# Reading a minibinder interface on a MurNAc-LAA domain

A tyrosine on a β-strand, beside a helix bearing leucine and isoleucine, marks this site on the MurNAc-LAA domain-containing protein of Herbinix luporum. The binder has 63 residues. Every structure here, and every gain, loss or tie, is computed rather than measured.

Target: MPTSTIILDAGHGGNSLGGAYGFRYEKDDNLRLALEVGKYLTEYGYRVEYTRTTDIFLSQIDRVNFANSLRASLLLSFYRMGEELCINEQEVSFEVDSMDSISESIAINIALELRPLGFINYRIVVRTELPILRDSHMPAMTISVGNLKSTYDNYLFDTWFNEIAAGIARGIYSIIPVYS

Starting binder: RDRRRGRGRDERGREVVADNLDDARDVAQTIDDIERILRKNPGNPYLLRLYERLVRLYEELTA

The two are predicted to dock like this:
Amino acid sequence: MPTSTIILDAGHGGNSLGGAYGFRYEKDDNLRLALEVGKYLTEYGYRVEYTRTTDIFLSQIDRVNFANSLRASLLLSFYRMGEELCINEQEVSFEVDSMDSISESIAINIALELRPLGFINYRIVVRTELPILRDSHMPAMTISVGNLKSTYDNYLFDTWFNEIAAGIARGIYSIIPVYS
Amino acid sequence: RDRRRGRGRDERGREVVADNLDDARDVAQTIDDIERILRKNPGNPYLLRLYERLVRLYEELTA
Repeated sequence: MPTSTIILDAGHGGNSLGGAYGFRYEKDDNLRLALEVGKYLTEYGYRVEYTRTTDIFLSQIDRVNFANSLRASLLLSFYRMGEELCINEQEVSFEVDSMDSISESIAINIALELRPLGFINYRIVVRTELPILRDSHMPAMTISVGNLKSTYDNYLFDTWFNEIAAGIARGIYSIIPVYS
Repeated sequence: RDRRRGRGRDERGREVVADNLDDARDVAQTIDDIERILRKNPGNPYLLRLYERLVRLYEELTA
């Protein structure tokens, strides 16, 4: 049976900074978390592919084209909440193309893994207009771990960085078989 | 119940689920969501394990 491929997509990059909190830029948190998650997934035996591994700009179309050039079991795109949007600190948020799906199940699995680390709230939003969700040819979802503009959420993110990455990887591992 | 949690649509009309995993009522709703997915995917061993983890969490929160 072929090894399952997971595509990790660090949002923003290069001149696209994402959100900011002082000199902390979302693009850098996205990249370092994506890389750390990929390390744990590789240890599980997945094939891991990245849209970027350095600080470069990629359009949404670039990310979709890269993903669709591969036969992957999951595309996971990394972001952070960067504005005061919703109310709850300590939240992990996901965007999916539909409810009642494998993406929703993976989101809930990951949320359970992150709960002991202080991310007691989870949120799943259907967003059919995002090109990576709309146009990708495999299950695709975004993940945002906490709000970059929240001092407390950044404390949790930084304190538990490795455990957060390991928990995301476990959440995927619990649902997507390594060999499919 | 906290109005910021639950099932519905946000101000842009997007479908939303939002639960607090320290709240037993919210965990019960999360369990209901997984049961719906299981009915569409009966016997899926990965979903059954997720279901069991959620039930265990619910039991911890109500003990």

The binder's second strand pairs with the target strand carrying that tyrosine, Tyr122, while its two helices lie against the target helix running from Glu104 to Arg115. Each trial mutates the baseline, the best design so far, and is compared with it.

## Trial 1

What does R53K, in the binder's second helix, do?

Result: The design ranks far lower. Arg53 lies against target Leu112 and forms a salt bridge with Glu113; with lysine, the model cannot place the binder reliably. Keeping the positive charge is not enough, and the contacts do not explain so large a drop.

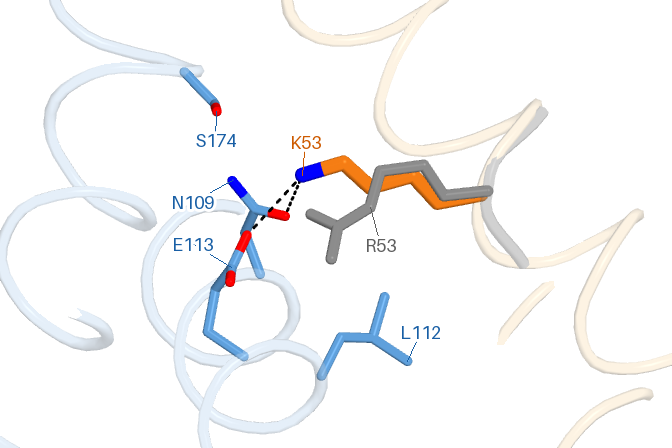
R53K near target Leu112 and Glu113, with the old side chain gray, the new one orange and target residues blue. These views use one predicted model apiece and draw its polar contacts as dashes; the description keeps to bonds found in a majority of the models.

## Trial 2

How does L57D, a turn further along, fare?

Result: It is predicted to bind far worse. Leu57 rests against target Arg115, and the aspartate variant has no dependable placement. Although aspartate could pair with arginine, this position probably needs leucine's nonpolar surface.

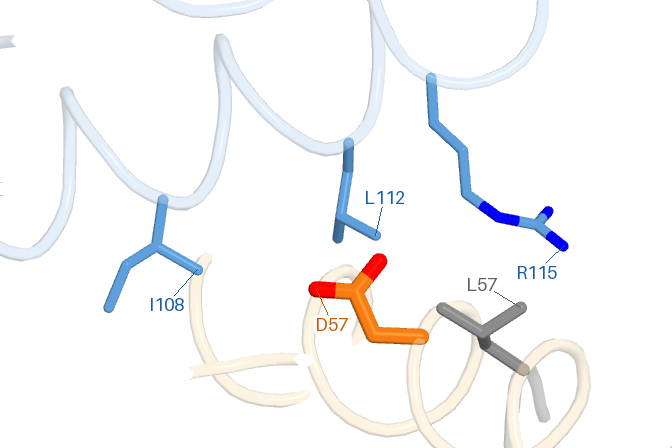
L57D overlaid on the earlier pose, near target Leu112 and Arg115.

## Trial 3

What happens when D33Q, in the first helix, joins L57Q?

Result: The pair comes out far behind in the prediction. Gln33 removes a negative charge near target Glu104, and Gln57 replaces the leucine against Arg115, but no reliable complex emerges. A polar residue at 57 is again suspect, though neither mutation is isolated.

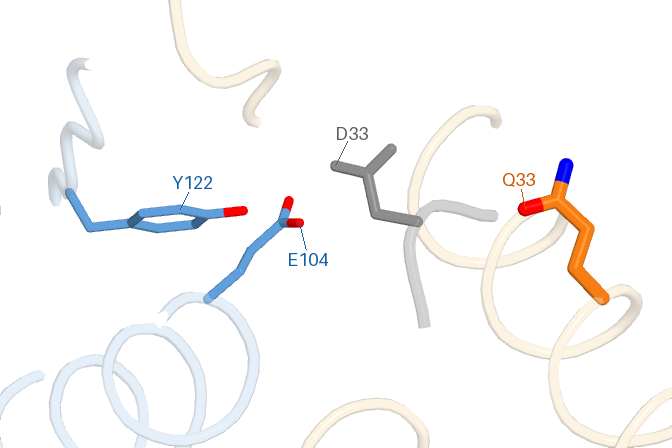
D33Q overlaid on the earlier pose, near target Glu104 and Tyr122.

## Trial 4

How do R53V and L57W fare together?

Result: By the model, this design is far less likely to bind. Its placement is uncertain. Valine cannot reproduce Arg53's salt bridge to target Glu113, and tryptophan may be too bulky beside Arg115, but their effects cannot be separated.

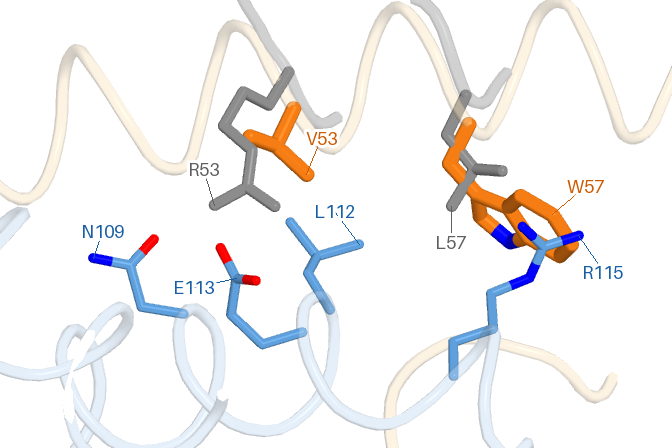
R53V and L57W overlaid on the earlier pose, near target Leu112, Glu113 and Arg115.

## Trial 5

What follows from R4Q in a loop and E15K in the second strand?

Result: The variant ranks far lower. Gln4 loses Arg4's hydrogen bond to target Asn88. Lys15 keeps the backbone pairing with Val126 but loses Glu15's contact with Met99. A new hydrogen bond from binder Arg53 to target Asn109 does not compensate. The charge reversal may matter, but it is not tested alone.

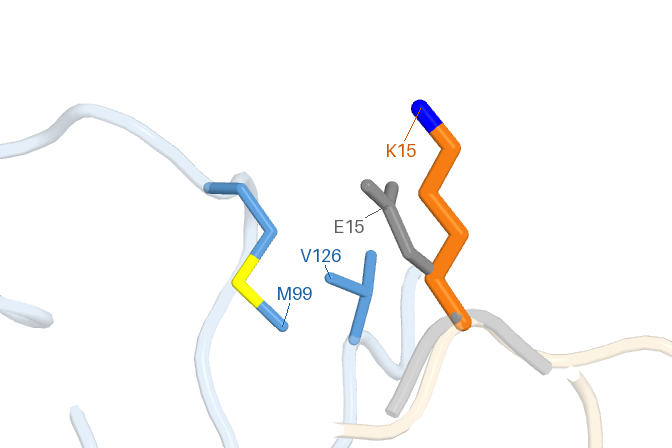
E15K beside target Met99 and Val126.

## Trial 6

What about R4T with Y46F, in the second helix?

Result: The ranking is about the same. Thr4 also loses target Asn88, so that bond appears dispensable. Phe46 keeps tyrosine's contacts with Ser174 and Ile175, though not Pro177, suggesting that the ring matters more than the hydroxyl. Binder Arg7 gains a salt bridge to target Asp100, which could mask a cost.

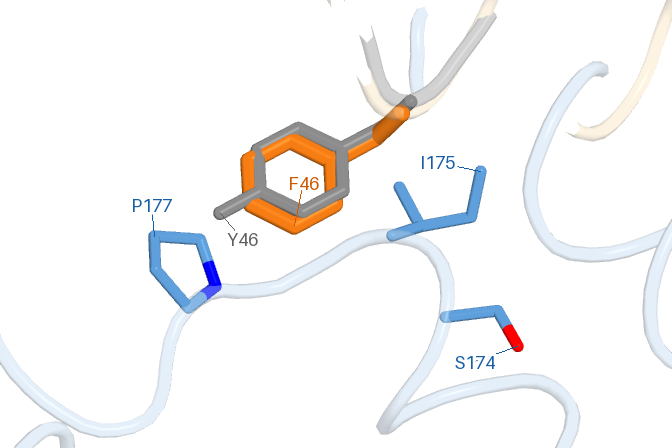
Y46F beside target Ser174, Ile175 and Pro177.

## Trial 7

How does D33S fare in the first helix?

Result: It comes out ahead in the prediction and becomes the baseline. Asp33 sits near target Glu104, like charge beside like charge, whereas the small, neutral serine only grazes Glu104 and Ile108. Relief of that repulsion is the likely benefit. Binder Arg7 also gains a salt bridge to target Asp100, while binder Leu21 and Leu54 lose touch with Leu112 and Ile108, respectively.

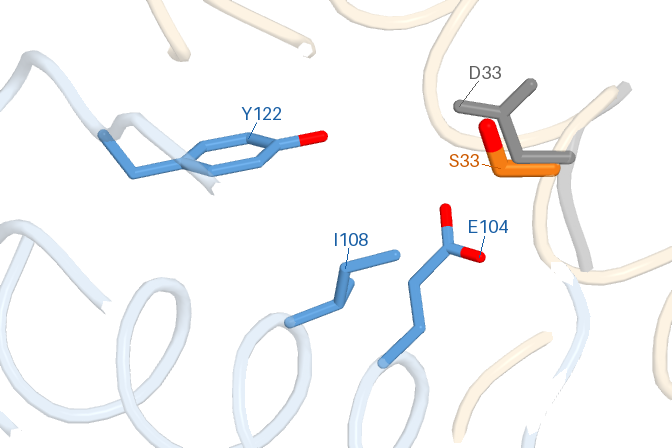
D33S near target Glu104, Ile108 and Tyr122.

## Trial 8

What does Y46S do in the second helix?

Result: The design is predicted to bind far worse. Tyr46 covers target Ser174 and Ile175. Serine still touches Ile175 and hydrogen-bonds to the backbone of Ser174, but this apparently cannot replace the broad surface that tyrosine and phenylalanine offer.

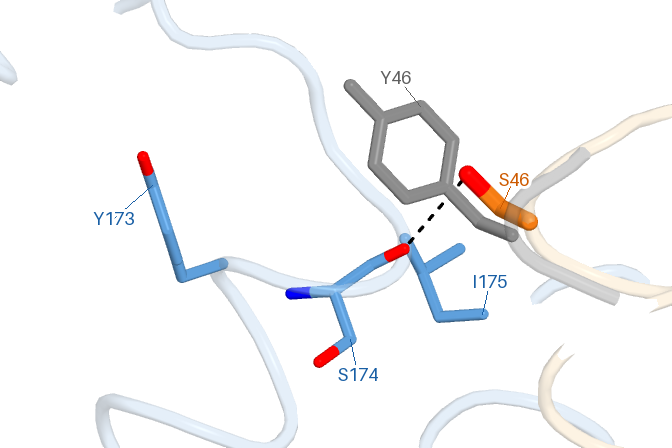
Y46S near target Tyr173, Ser174 and Ile175.

## Trial 9

How do T30L and L54I, one in each helix, fare?

Result: Together they rank far lower. Thr30 touches target Ile108 and hydrogen-bonds to Tyr122, while Leu54 meets Leu112; the variant cannot be placed with confidence. Leucine lacks threonine's hydroxyl, and isoleucine branches closer to the backbone than leucine, so either could disturb the fit.

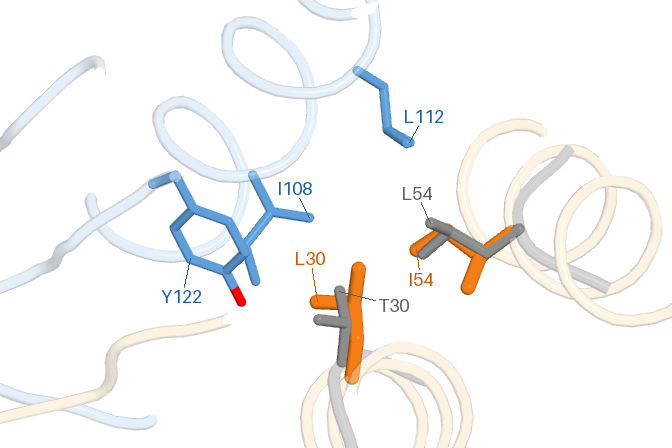
T30L and L54I overlaid on the earlier pose, near target Ile108, Leu112 and Tyr122.

## Trial 10

What happens with V17L and D19Y in the second strand?

Result: The design is far more likely to bind, by the model, and becomes the baseline, retaining Ser33. Leu17 keeps valine's contact with target Met99 and trades Tyr122 for Glu104 and Ile124. Tyr19 lies against Tyr122, giving up aspartate's side-chain hydrogen bond. Both backbone pairings survive, and binder Arg12 gains a salt bridge to target Glu84. Fuller nonpolar coverage probably helps, though neither mutation can be credited alone.

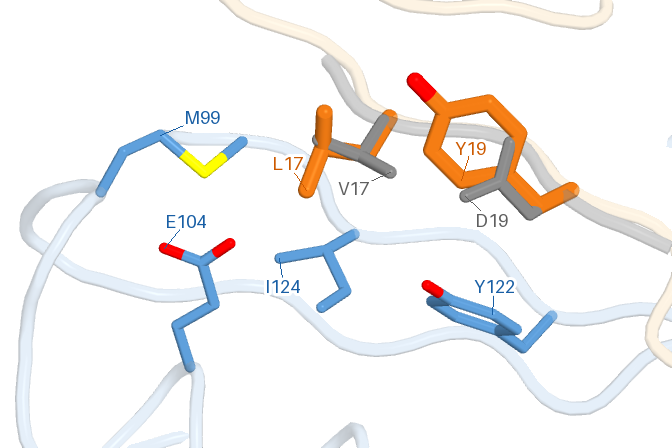
V17L and D19Y beside target Met99, Glu104, Tyr122 and Ile124.

## Trial 11

Does D22E, in the loop after that strand, change anything?

Result: It comes out roughly level in the prediction, and the baseline stands. The longer glutamate still touches target Ile120 but loses Asp22's salt bridge to Arg115, which therefore seems to contribute little.

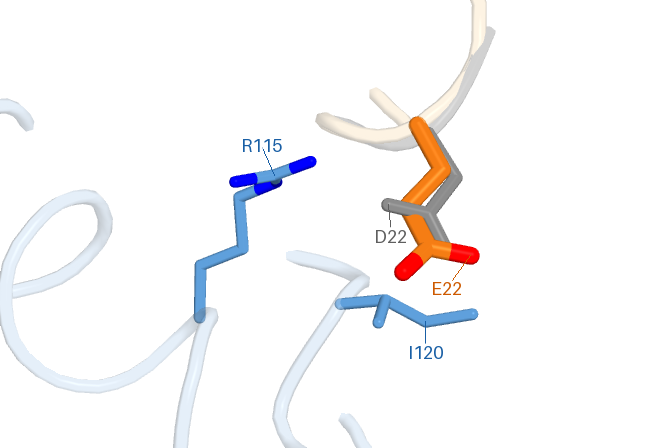
D22E near target Arg115 and Ile120.

## Trial 12

What is the effect of I34S in the first helix?

Result: Predicted binding is about the same, so Ile34 stays. Serine gives up isoleucine's contacts with target Ser105 and Ile108. Binder Leu54 now reaches Ile108 and Leu17 reaches Tyr122, perhaps making up the difference.

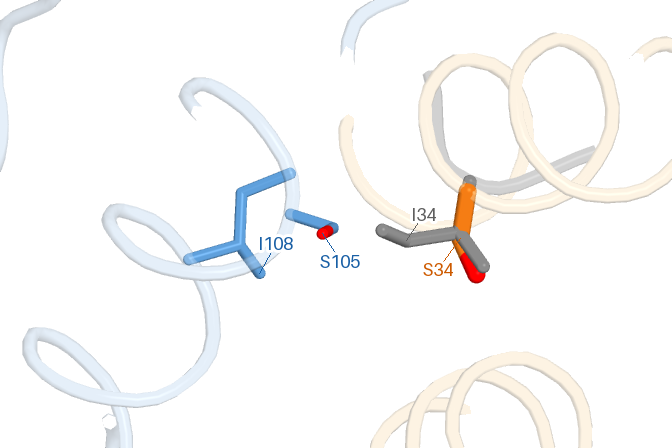
I34S near target Ser105 and Ile108.

## Trial 13

How does R53I fare in the second helix?

Result: It ranks about level and is not carried forward. Isoleucine only brushes target Leu112, losing arginine's hydrogen bond to Asn109 and salt bridge to Glu113. Binder Arg12 also loses target Glu84. These polar links appear optional here. Why lysine fares so differently is unclear, though it was tried on an earlier baseline.

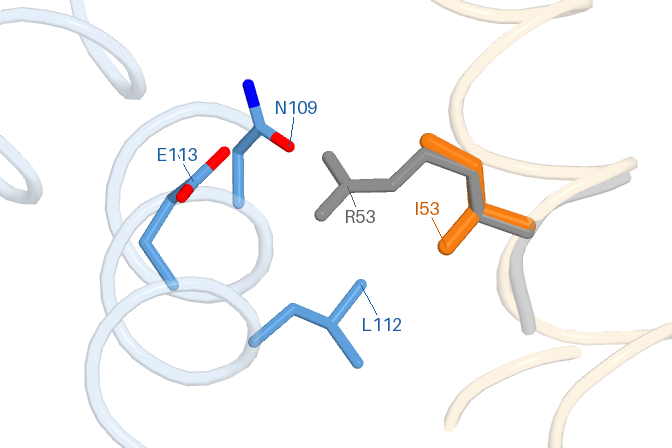
R53I near target Asn109, Leu112 and Glu113.

## Trial 14

What do N20I, in the second strand, and R53H do together?

Result: They come out far behind in the prediction. Asn20 only skims target Ile120 and Asn121, while Arg53 engages Asn109, Leu112 and Glu113; the variant has no trustworthy placement. Since isoleucine is tolerated at 53, losing arginine's contacts is an insufficient explanation. Either new side chain may fit poorly.

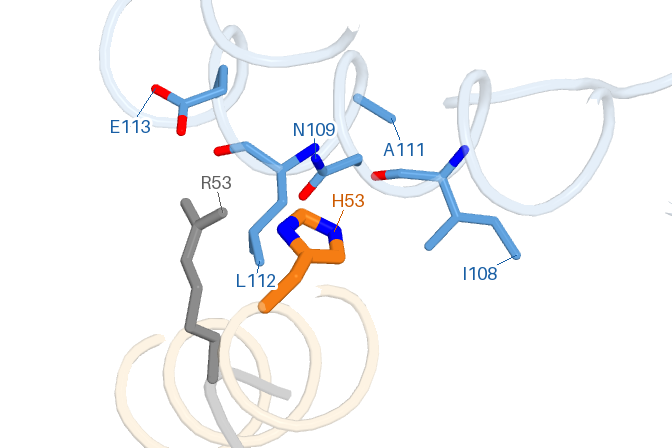
R53H overlaid on the earlier pose, near target Asn109, Leu112 and Glu113.

## Trial 15

How do R36Q and L50I, one in each helix, fare?

Result: The pair is predicted to bind worse. Neutral Gln36 loses Arg36's salt bridge to target Asp100. Ile50 keeps Asn109 but loses leucine's contact with Ile108, and binder Ile37 slips away from target Asp100 and Ser105. Both charge pairing and packing may contribute to the decline.

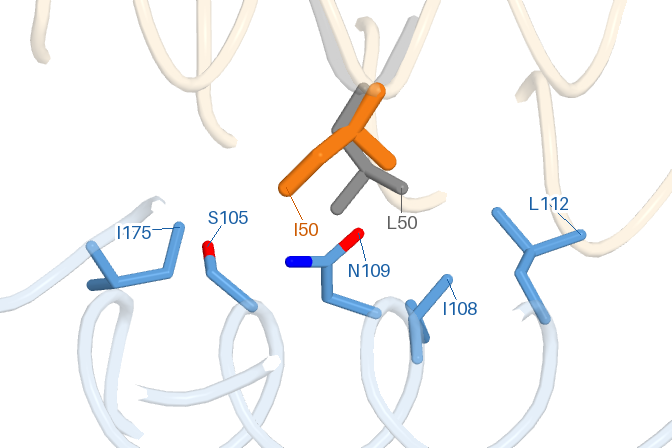
L50I near target Ile108, Asn109 and Leu112.

## The final design

The best design comes from trial 10 and carries V17L, D19Y and D33S. It ranks far higher than the start, with a confidently predicted interface.

Final binder: RDRRRGRGRDERGREVLAYNLDDARDVAQTIDSIERILRKNPGNPYLLRLYERLVRLYEELTA

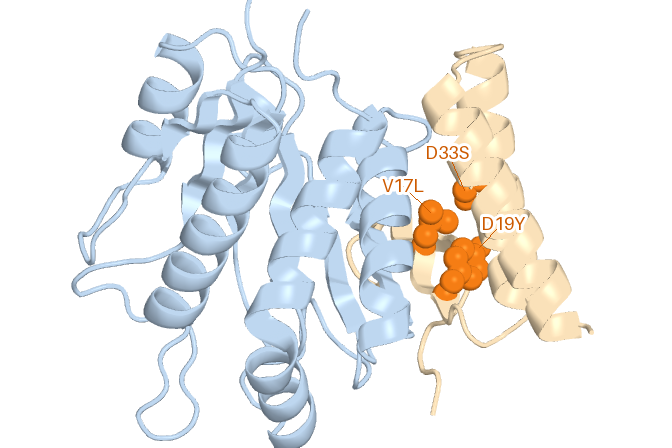
The final complex, with the target pale blue, the binder pale orange and side chains that differ from the start as orange spheres.

## What this target wants

The predictions favor a binder strand whose positions 15, 17 and 19 pair through the backbone with target Val126, Ile124 and Tyr122. Leucine at 17 and tyrosine at 19 are favored as a pair.

On the binder's helices, they favor a small neutral residue at 33 near target Glu104, an aromatic ring at 46 against Ile175, and leucine at 57 against Arg115. Binder Glu15, Thr30, Arg36, Leu50 and Leu54 are worth keeping, although the evidence comes only from paired mutations.

Binder positions 22 and 34, and probably 4, are more forgiving, while 53 accepts arginine or, on the final baseline, isoleucine. The predictions argue against an acid at 33 or 57, serine at 46, and assuming that a conservative swap such as R53K is harmless.